The target is a bacterial FeS cluster biogenesis domain-containing protein, and the binder is a nanobody.

Target sequence: MVTITSKAASELRDIAAGENRQIVSLRIAAVRTHCMGGRGYTYRVEFEDSPAANDEISEHNGIKVYVDPASARYLKGAELDYIEALAETGFKINNPNVIAKCPCGHHDIFE

Starting nanobody: QVQLVESGGGLVQAGGSLRLSCVVSGSIDNPIRMGWYRQAPGKQRELVAAIGSLGTTRYVDSVKGRFTISKDNAKKTVYLQMNSLKPEDTADYFCNLLISLSEREGVWGQGTQVTVSS

Folding the sequences together gives this model.
């Protein structure tokens, strides 16, 4: 299950309203990168209106989240948050499945 | 990569007006949200106004009817027209851009100071 903080849900509703979306539904994916020979992952978050076949579906704070089967094991128990710090702004995924960061500091390693 | 440059701040008398500009540089097509935040000394940064990719606007209650956010896509510029300024509007004003919902896709400008005297 992917959870959504109250702050992230509020920001998602604001952004959705600005895009004239009545229902707030997301796809979240863990995406391989070139970092560490392909062992580093990043995340993609996008609005998506309908689930695909075999998606894991969760709903938290009124936000539906669709996760494809390939990403599901990496995103179990992950949390989507929103940050407004001086040095950092935007969405952030807090993921308990991460065991290390890539040396670049930007990508997550799961195994 | 993407940079934001604010301008238009300054000292103004209460009841006066200022127009803030935020020029977006770099390769960006249509960010999902652009906005203005402000931070007064000793306070948390707060959203003032936002404009979505379709042009829908949002304002904090304290500025509704006085401030107008707009954008010019051709000039890659976001504006904040501030009318009927009050001393409590005194703050650093920061342009913010959110490219997408994905991680690390938010950008801050360096800010421009607005000071409203009585």
């Amino acid at each position: 299950m992917v959870t959504i903080t109250s702050k992230a849900a509020s920001e998602l509703r604001d952004i959705a309203a600005g895009e004239n979306r009545q229902i707030v539904s997301l796809r979240i994916a863990a995406v391989r990168t070139h970092c560490m020979g392909g062992r580093g992952y990043t995340y993609r978050v996008e609005f998506e209106d309908s689930p695909a076949a075999n998606d894991e579906i969760s709903e938290h704070n009124g936000i539906k989240v669709y996760v494809d089967p390939a990403s599901a094991r990496y995103l179990k128990g992950a949390e989507l948050d929103y940050i407004e710090a001086l040095a950092e702004t935007g969405f952030k995924i807090n993921n308990p499945n991460v065991i290390a960061k890539c040396p670049c500091g930007h990508h997550d390693i799961f195994e | 990569q993407v940079q934001l440059v604010e301008s238009g701040g300054g000292l103004v008398q209460a009841g006066g007006s200022l127009r803030l500009s935020c020029v977006v540089s770099g390769s960006i097509d249509n960010p999902i949200r652009m906005g203005w935040y402000r931070q007064a000394p000793g306070k948390q940064r707060e959203l003032v106004a936002a404009i979505g990719s379709l042009g829908t606007t949002r304002y904090v209650d304290s500025v509704k009817g006085r401030f107008t956010i707009s954008k010019d896509n051709a000039k890659k510029t976001v504006y904040l027209q501030m009318n009927s300024l009050k001393p409590e509007d005194t703050a650093d004003y920061f342009c913010n851009l959110l490219i997408s919902l994905s991680e690390r896709e938010g950008v801050w400008g360096q800010g421009t100071q607005v000071t409203v005297s009585s």

Residues are numbered sequentially along each chain, not by an antibody scheme. The site on the target spans a helix (E11 to E19), strands carrying V45 and F91, and loops around E84 and H106. The starting nanobody meets the helix mainly with CDR1 and CDR2, the strands with CDR3, and the E84 loop with its framework. All structures and binding effects here come from computation rather than experiment. Each variant is compared with the template, the best design up to that point.

## Variant 1: G52T and R58K

With G52T and R58K, predicted binding improves. In CDR2, G52 only grazes the target's G18, whereas T52 packs against it and hydrogen-bonds to its backbone, as does the binder's T56. K58 keeps the salt bridge that R58 makes with the target's D14. The threonine is a plausible source of the gain, but the two mutations cannot be separated. Both enter the template.

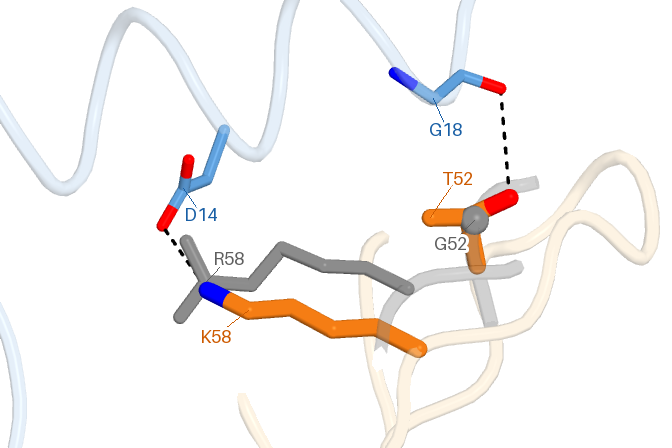
G52T and R58K beside the target's D14 and G18, with old side chains gray, new ones orange and target residues blue. Each close-up shows one of several predicted models, with close polar atoms joined by dashes; a bond that most other predictions lack is treated as absent in the text.

## Variant 2: R33Q

The predicted effect of R33Q on binding is strongly negative. In CDR1, R33 forms a salt bridge with the target's E11, packs against its I15 and hydrogen-bonds to its Y82. Glutamine is shorter and uncharged, so it probably cannot do all three jobs. The variant has no reliable modelled pose, and R33 stays.

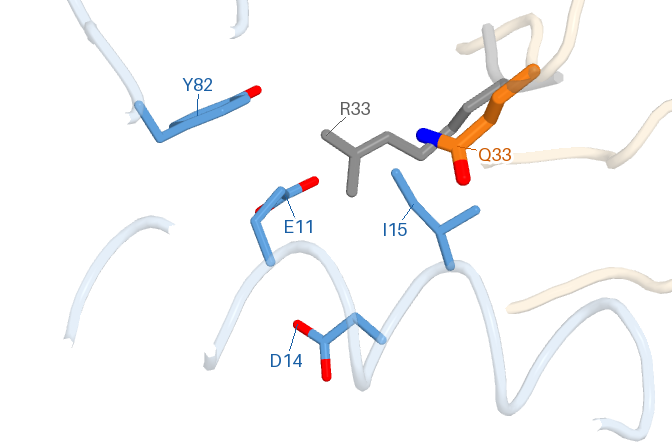
R33Q with the target's E11, D14, I15 and Y82.

## Variant 3: T52H and L101V

Here T52H and L101V are examined. Predicted binding is greatly diminished, and the nanobody cannot be placed with confidence. The template's T52 lies against the target's G18, while L101 in CDR3 nestles among the target's L12, V45, E46, F47 and F91. Histidine may crowd the helix, or valine may be too short for that largely hydrophobic pocket. Neither is kept.

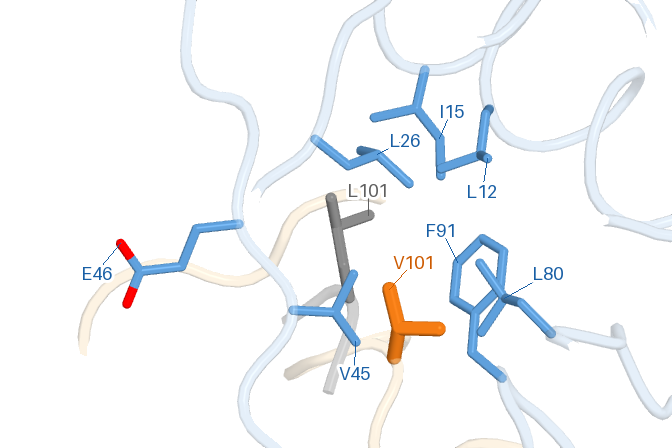
L101V, laid onto the template's pose, with target residues including L12, V45 and F91.

## Variant 4: R104L

Following R104L, the complex shows sharply impaired predicted binding. In CDR3, R104 rests against the target's H106 and hydrogen-bonds to it. Leucine, which has no polar tip, instead touches the target's E88 and forms a backbone hydrogen bond with its F91. These contacts apparently cannot replace the link to H106, and R104 is retained.

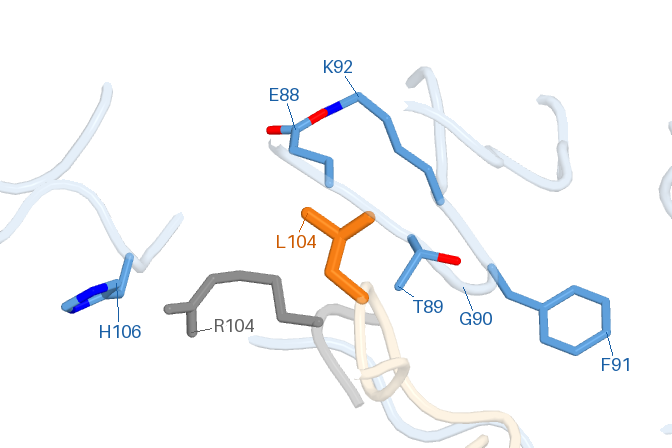
R104L with target residues including E88, F91 and H106.

## Variant 5: T56G

T56G is predicted to be affinity-enhancing. This CDR2 mutation gives up packing and a backbone-directed hydrogen bond at the target's G18, which glycine only brushes. In exchange, the binder's T52 and the backbone of S53 gain hydrogen bonds to the target's E19. Removing a side chain may let the whole loop settle better against the helix. G56 joins the template.

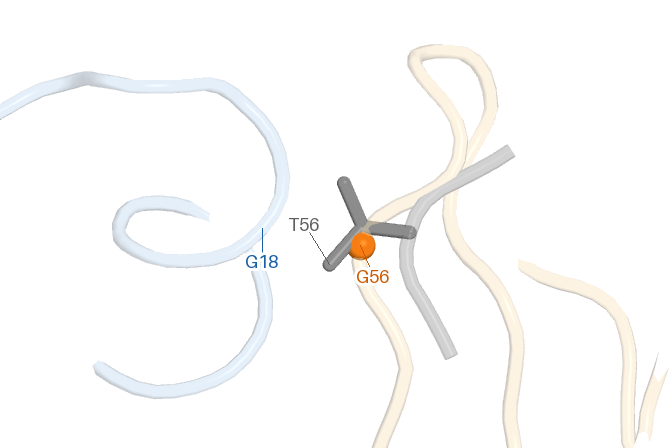
T56G beside the target's G18.

## Variant 6: L101F

After L101F, the modelled interface is plausibly much less stable. Phenylalanine occupies the same target pocket as leucine, adding I15 and losing E46. Farther away, the binder's R33 leaves the target's I15, and framework Y37 loses the target's E84. The larger ring may shift the nanobody on its site, a cost that a new salt bridge from R104 to the target's E88 does not offset. L101 stays.

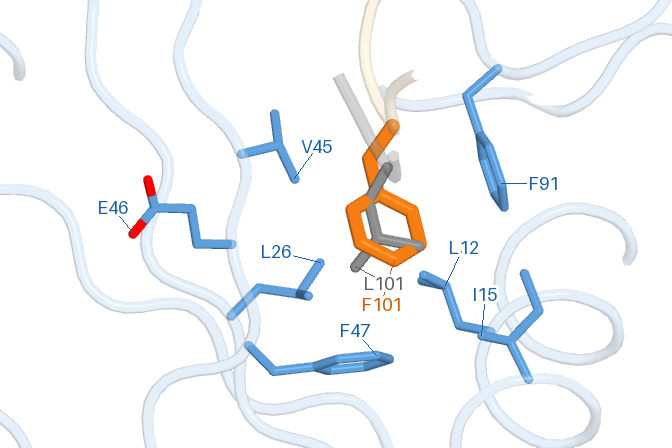
L101F among target residues including L12, I15, V45, F47 and F91.

## Variant 7: L54A

With L54A, binding is expected to improve. Both leucine and alanine at this CDR2 position pack against the target's E19 and hydrogen-bond to it through their backbone, so the contacts do not explain the gain. Perhaps extra bulk is simply a burden beside this charged residue. A54 is carried forward.

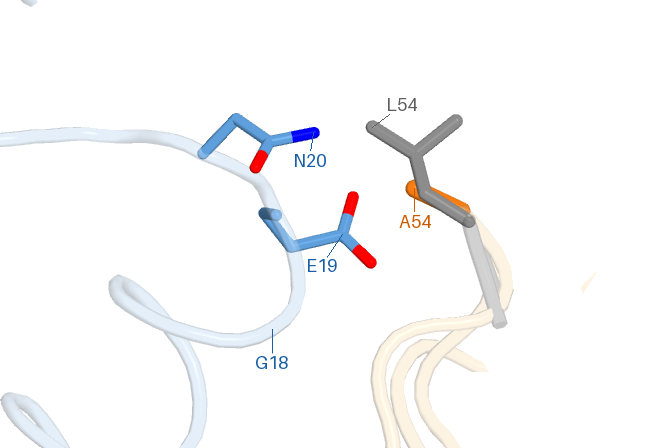
L54A near the target's G18, E19 and N20.

## Variant 8: A54R

The computed effect of A54R on binding is strongly negative. Arginine keeps alanine's contacts with the target's E19 and adds a hydrogen bond to its backbone, but forms no salt bridge. Meanwhile the binder's I32, R33 and Y37 lose packing against the target's E19, I15 and E84, respectively. Taken with the leucine result, this suggests that position 54 suits a small residue. A54 remains.

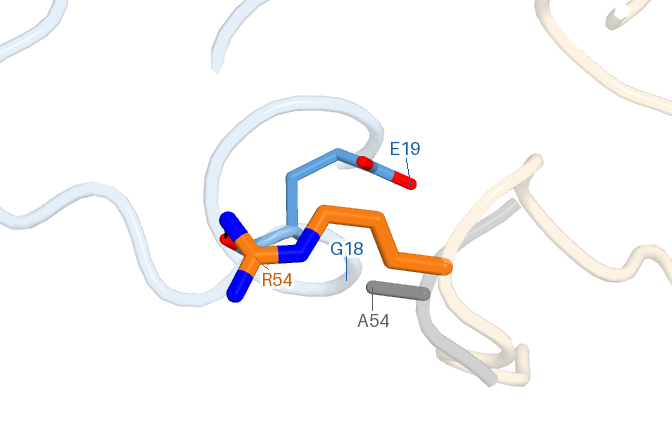
A54R near the target's G18 and E19.

## Variant 9: I32L and R104L

Here I32L and R104L are examined. Predicted binding is diminished. In CDR1, I32 touches the target's I15 and E19, while leucine, branched differently, reaches only I15. L104 again trades the target's H106 for E88 and the F91 backbone. Either loss could contribute, and the template is unchanged.

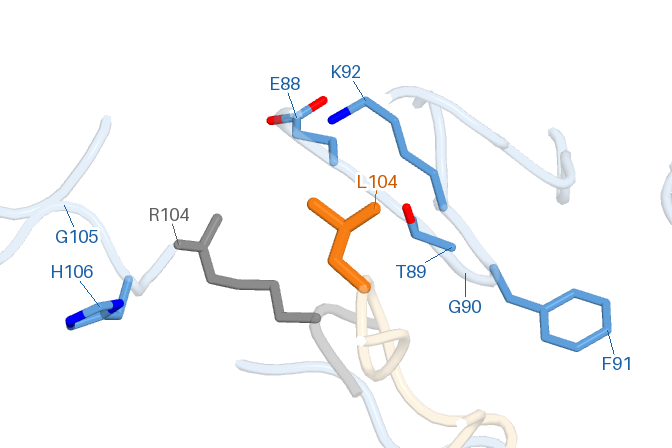
R104L with target residues including E88, F91, G105 and H106.

## Variant 10: T52G and K58R

Following T52G and K58R, which restore the starting residues, predicted binding is severely impaired. R58 contacts the target's D14 just as K58 does. G52, however, loses threonine's packing and hydrogen bonds at the target's G18 and E19, and the binder's S53 and A54 lose their backbone bonds to E19. This points to T52 as a support for CDR2, though the paired change cannot prove it. T52 and K58 stay.

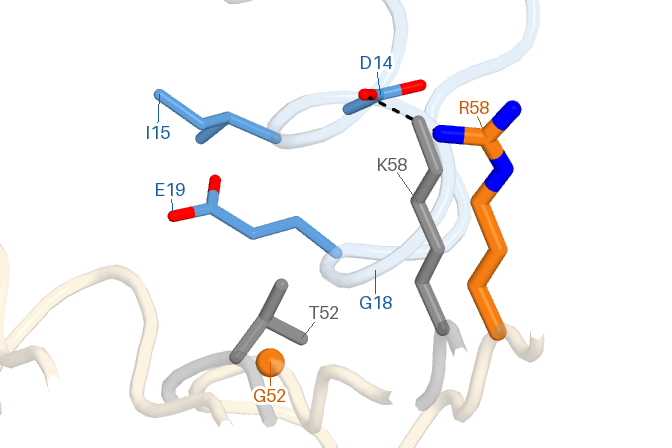
T52G and K58R with the target's D14, I15, G18 and E19.

## Variant 11: R104L

R104L, alone on the current template, is predicted to be strongly affinity-reducing. Leucine packs against the target's I83, E88, G90 and K92 and bonds to the F91 backbone, but H106 is again abandoned. The binder's I32 and Y37 also lose packing, so more neighbors for one residue need not mean a better interface. The milder drop in variant 9 hints that I32L cushions this mutation. R104 is kept.

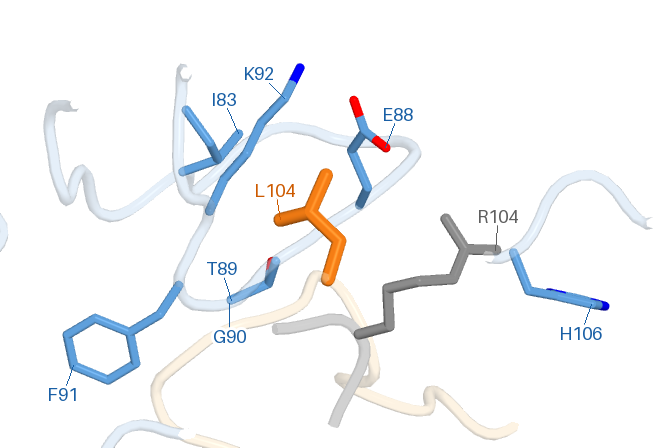
R104L with target residues including I83, E88, G90, K92 and H106.

## Variant 12: E105N

After E105N, the modelled interface is plausibly less stable. E105 in CDR3 has no persistent target contact, and asparagine only skims the target's T89. The binder's G106 gains a backbone hydrogen bond to T89, but its N96 and W108 lose hydrogen bonds to the target's T89 and A85, respectively. The effect may be indirect, through the shape of CDR3. E105 stays.

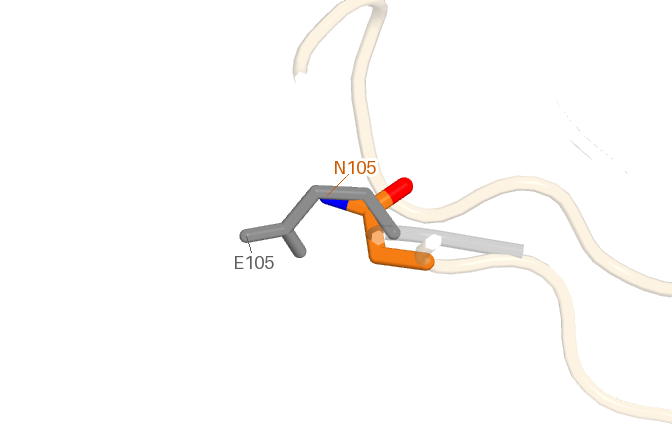
E105N, with no target residue near enough to draw.

## Variant 13: E103G

With E103G, predicted binding weakens greatly. In CDR3, E103 lies against the target's K92 and hydrogen-bonds to the backbone of its I93. Glycine offers only a backbone bond to the target's F91. The binder's S102 gains contacts, but I32, R33 and Y37 lose some, suggesting that the glutamate helps position the nanobody. E103 is retained.

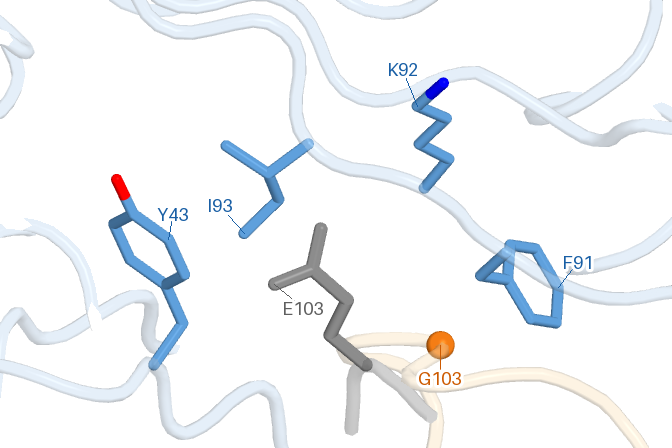
E103G with the target's Y43, F91, K92 and I93.

## Variant 14: P31I

The predicted effect of P31I on binding is strongly negative. Neither residue makes lasting contact with the target from this CDR1 position, yet the binder's I32 and S53 lose contacts with the target's E19. Proline restricts the backbone and may hold CDR1 in a useful shape. P31 remains.

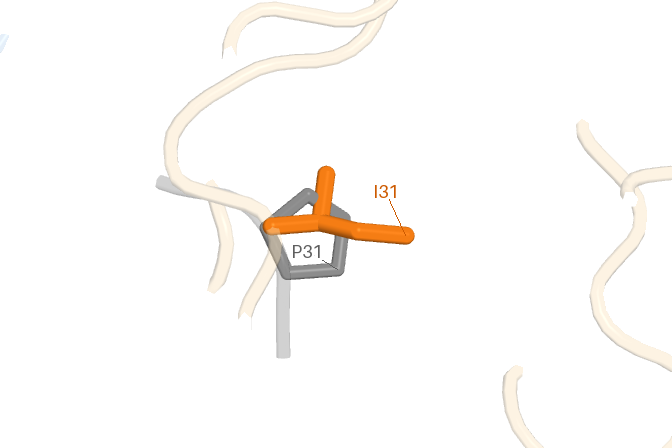
P31I, with no target residue close enough to show.

## Variant 15: L101Y

Here L101Y is examined. Predicted binding is greatly diminished, and no dependable pose emerges. Tyrosine would bring both a ring and a polar hydroxyl to the pocket that leucine fills among the target's L12, V45, F47 and F91. As with phenylalanine, size is a likely problem. L101 is kept.

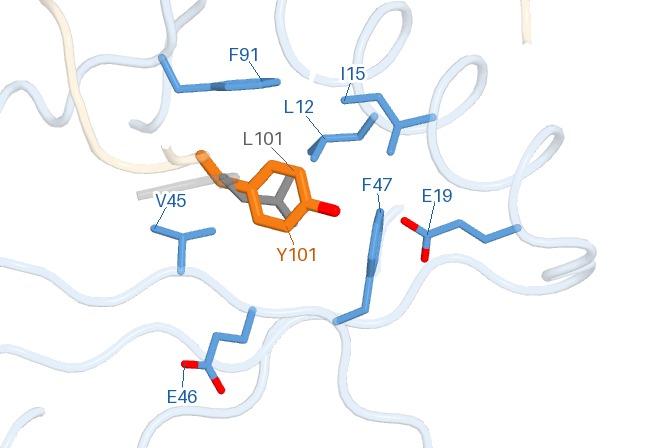
L101Y with target residues including L12, V45, F47 and F91.

## Variant 16: E103G and R104L

Following E103G and R104L, the complex shows severely impaired predicted binding. G103 loses the target's K92 and I93, and L104 leaves the target's H106 for the stretch around E88. Both form backbone bonds with the target's F91, but the binder's I32, R33 and Y37 lose packing. Each mutation is unfavorable alone, and combining them brings no rescue. Neither is adopted.

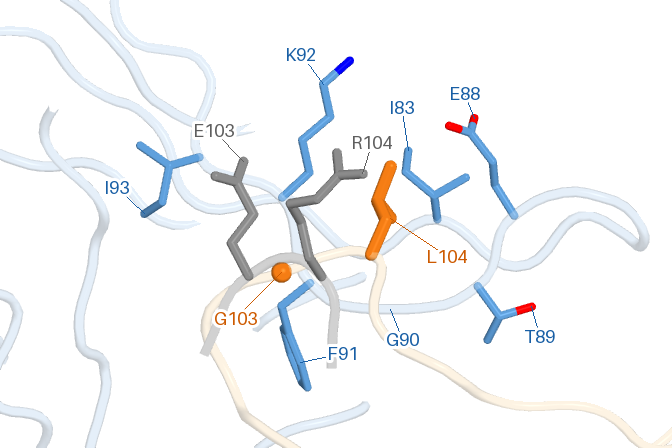
E103G and R104L with target residues including E88, F91, K92 and I93.

## What the target wants

The best design overall is variant 7, carrying G52T, L54A, T56G and R58K, all in CDR2. Its modelled interface is confident, and its predicted binding is far better than that of the starting nanobody.

Final nanobody: QVQLVESGGGLVQAGGSLRLSCVVSGSIDNPIRMGWYRQAPGKQRELVAAITSAGGTKYVDSVKGRFTISKDNAKKTVYLQMNSLKPEDTADYFCNLLISLSEREGVWGQGTQVTVSS

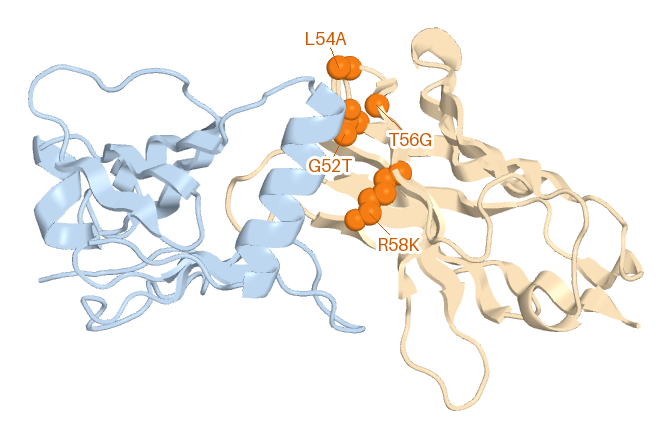
The final complex, with the target pale blue, the binder pale orange and side chains that differ from the start as orange spheres.

Along the target's helix, the predictions favor a long, positive R33 facing E11, and a compact CDR2 against G18 and E19, with small residues at 54 and 56. They also favor T52, for its hydrogen bonds, and K58, opposite the target's D14, though these are only supported as a pair.

In CDR3, they favor leucine at 101 for the hydrophobic pocket, glutamate at 103 beside the target's K92 and I93, and arginine at 104 for the target's H106. Framework Y37 and W108 contact the target's E84 loop but are untested.

The predictions argue against aromatic rings at 101, bulk at 54, and removing the charged side chains at 33, 103 or 104. They also favor keeping P31 and E105, which appear to matter even without steady contact with the target.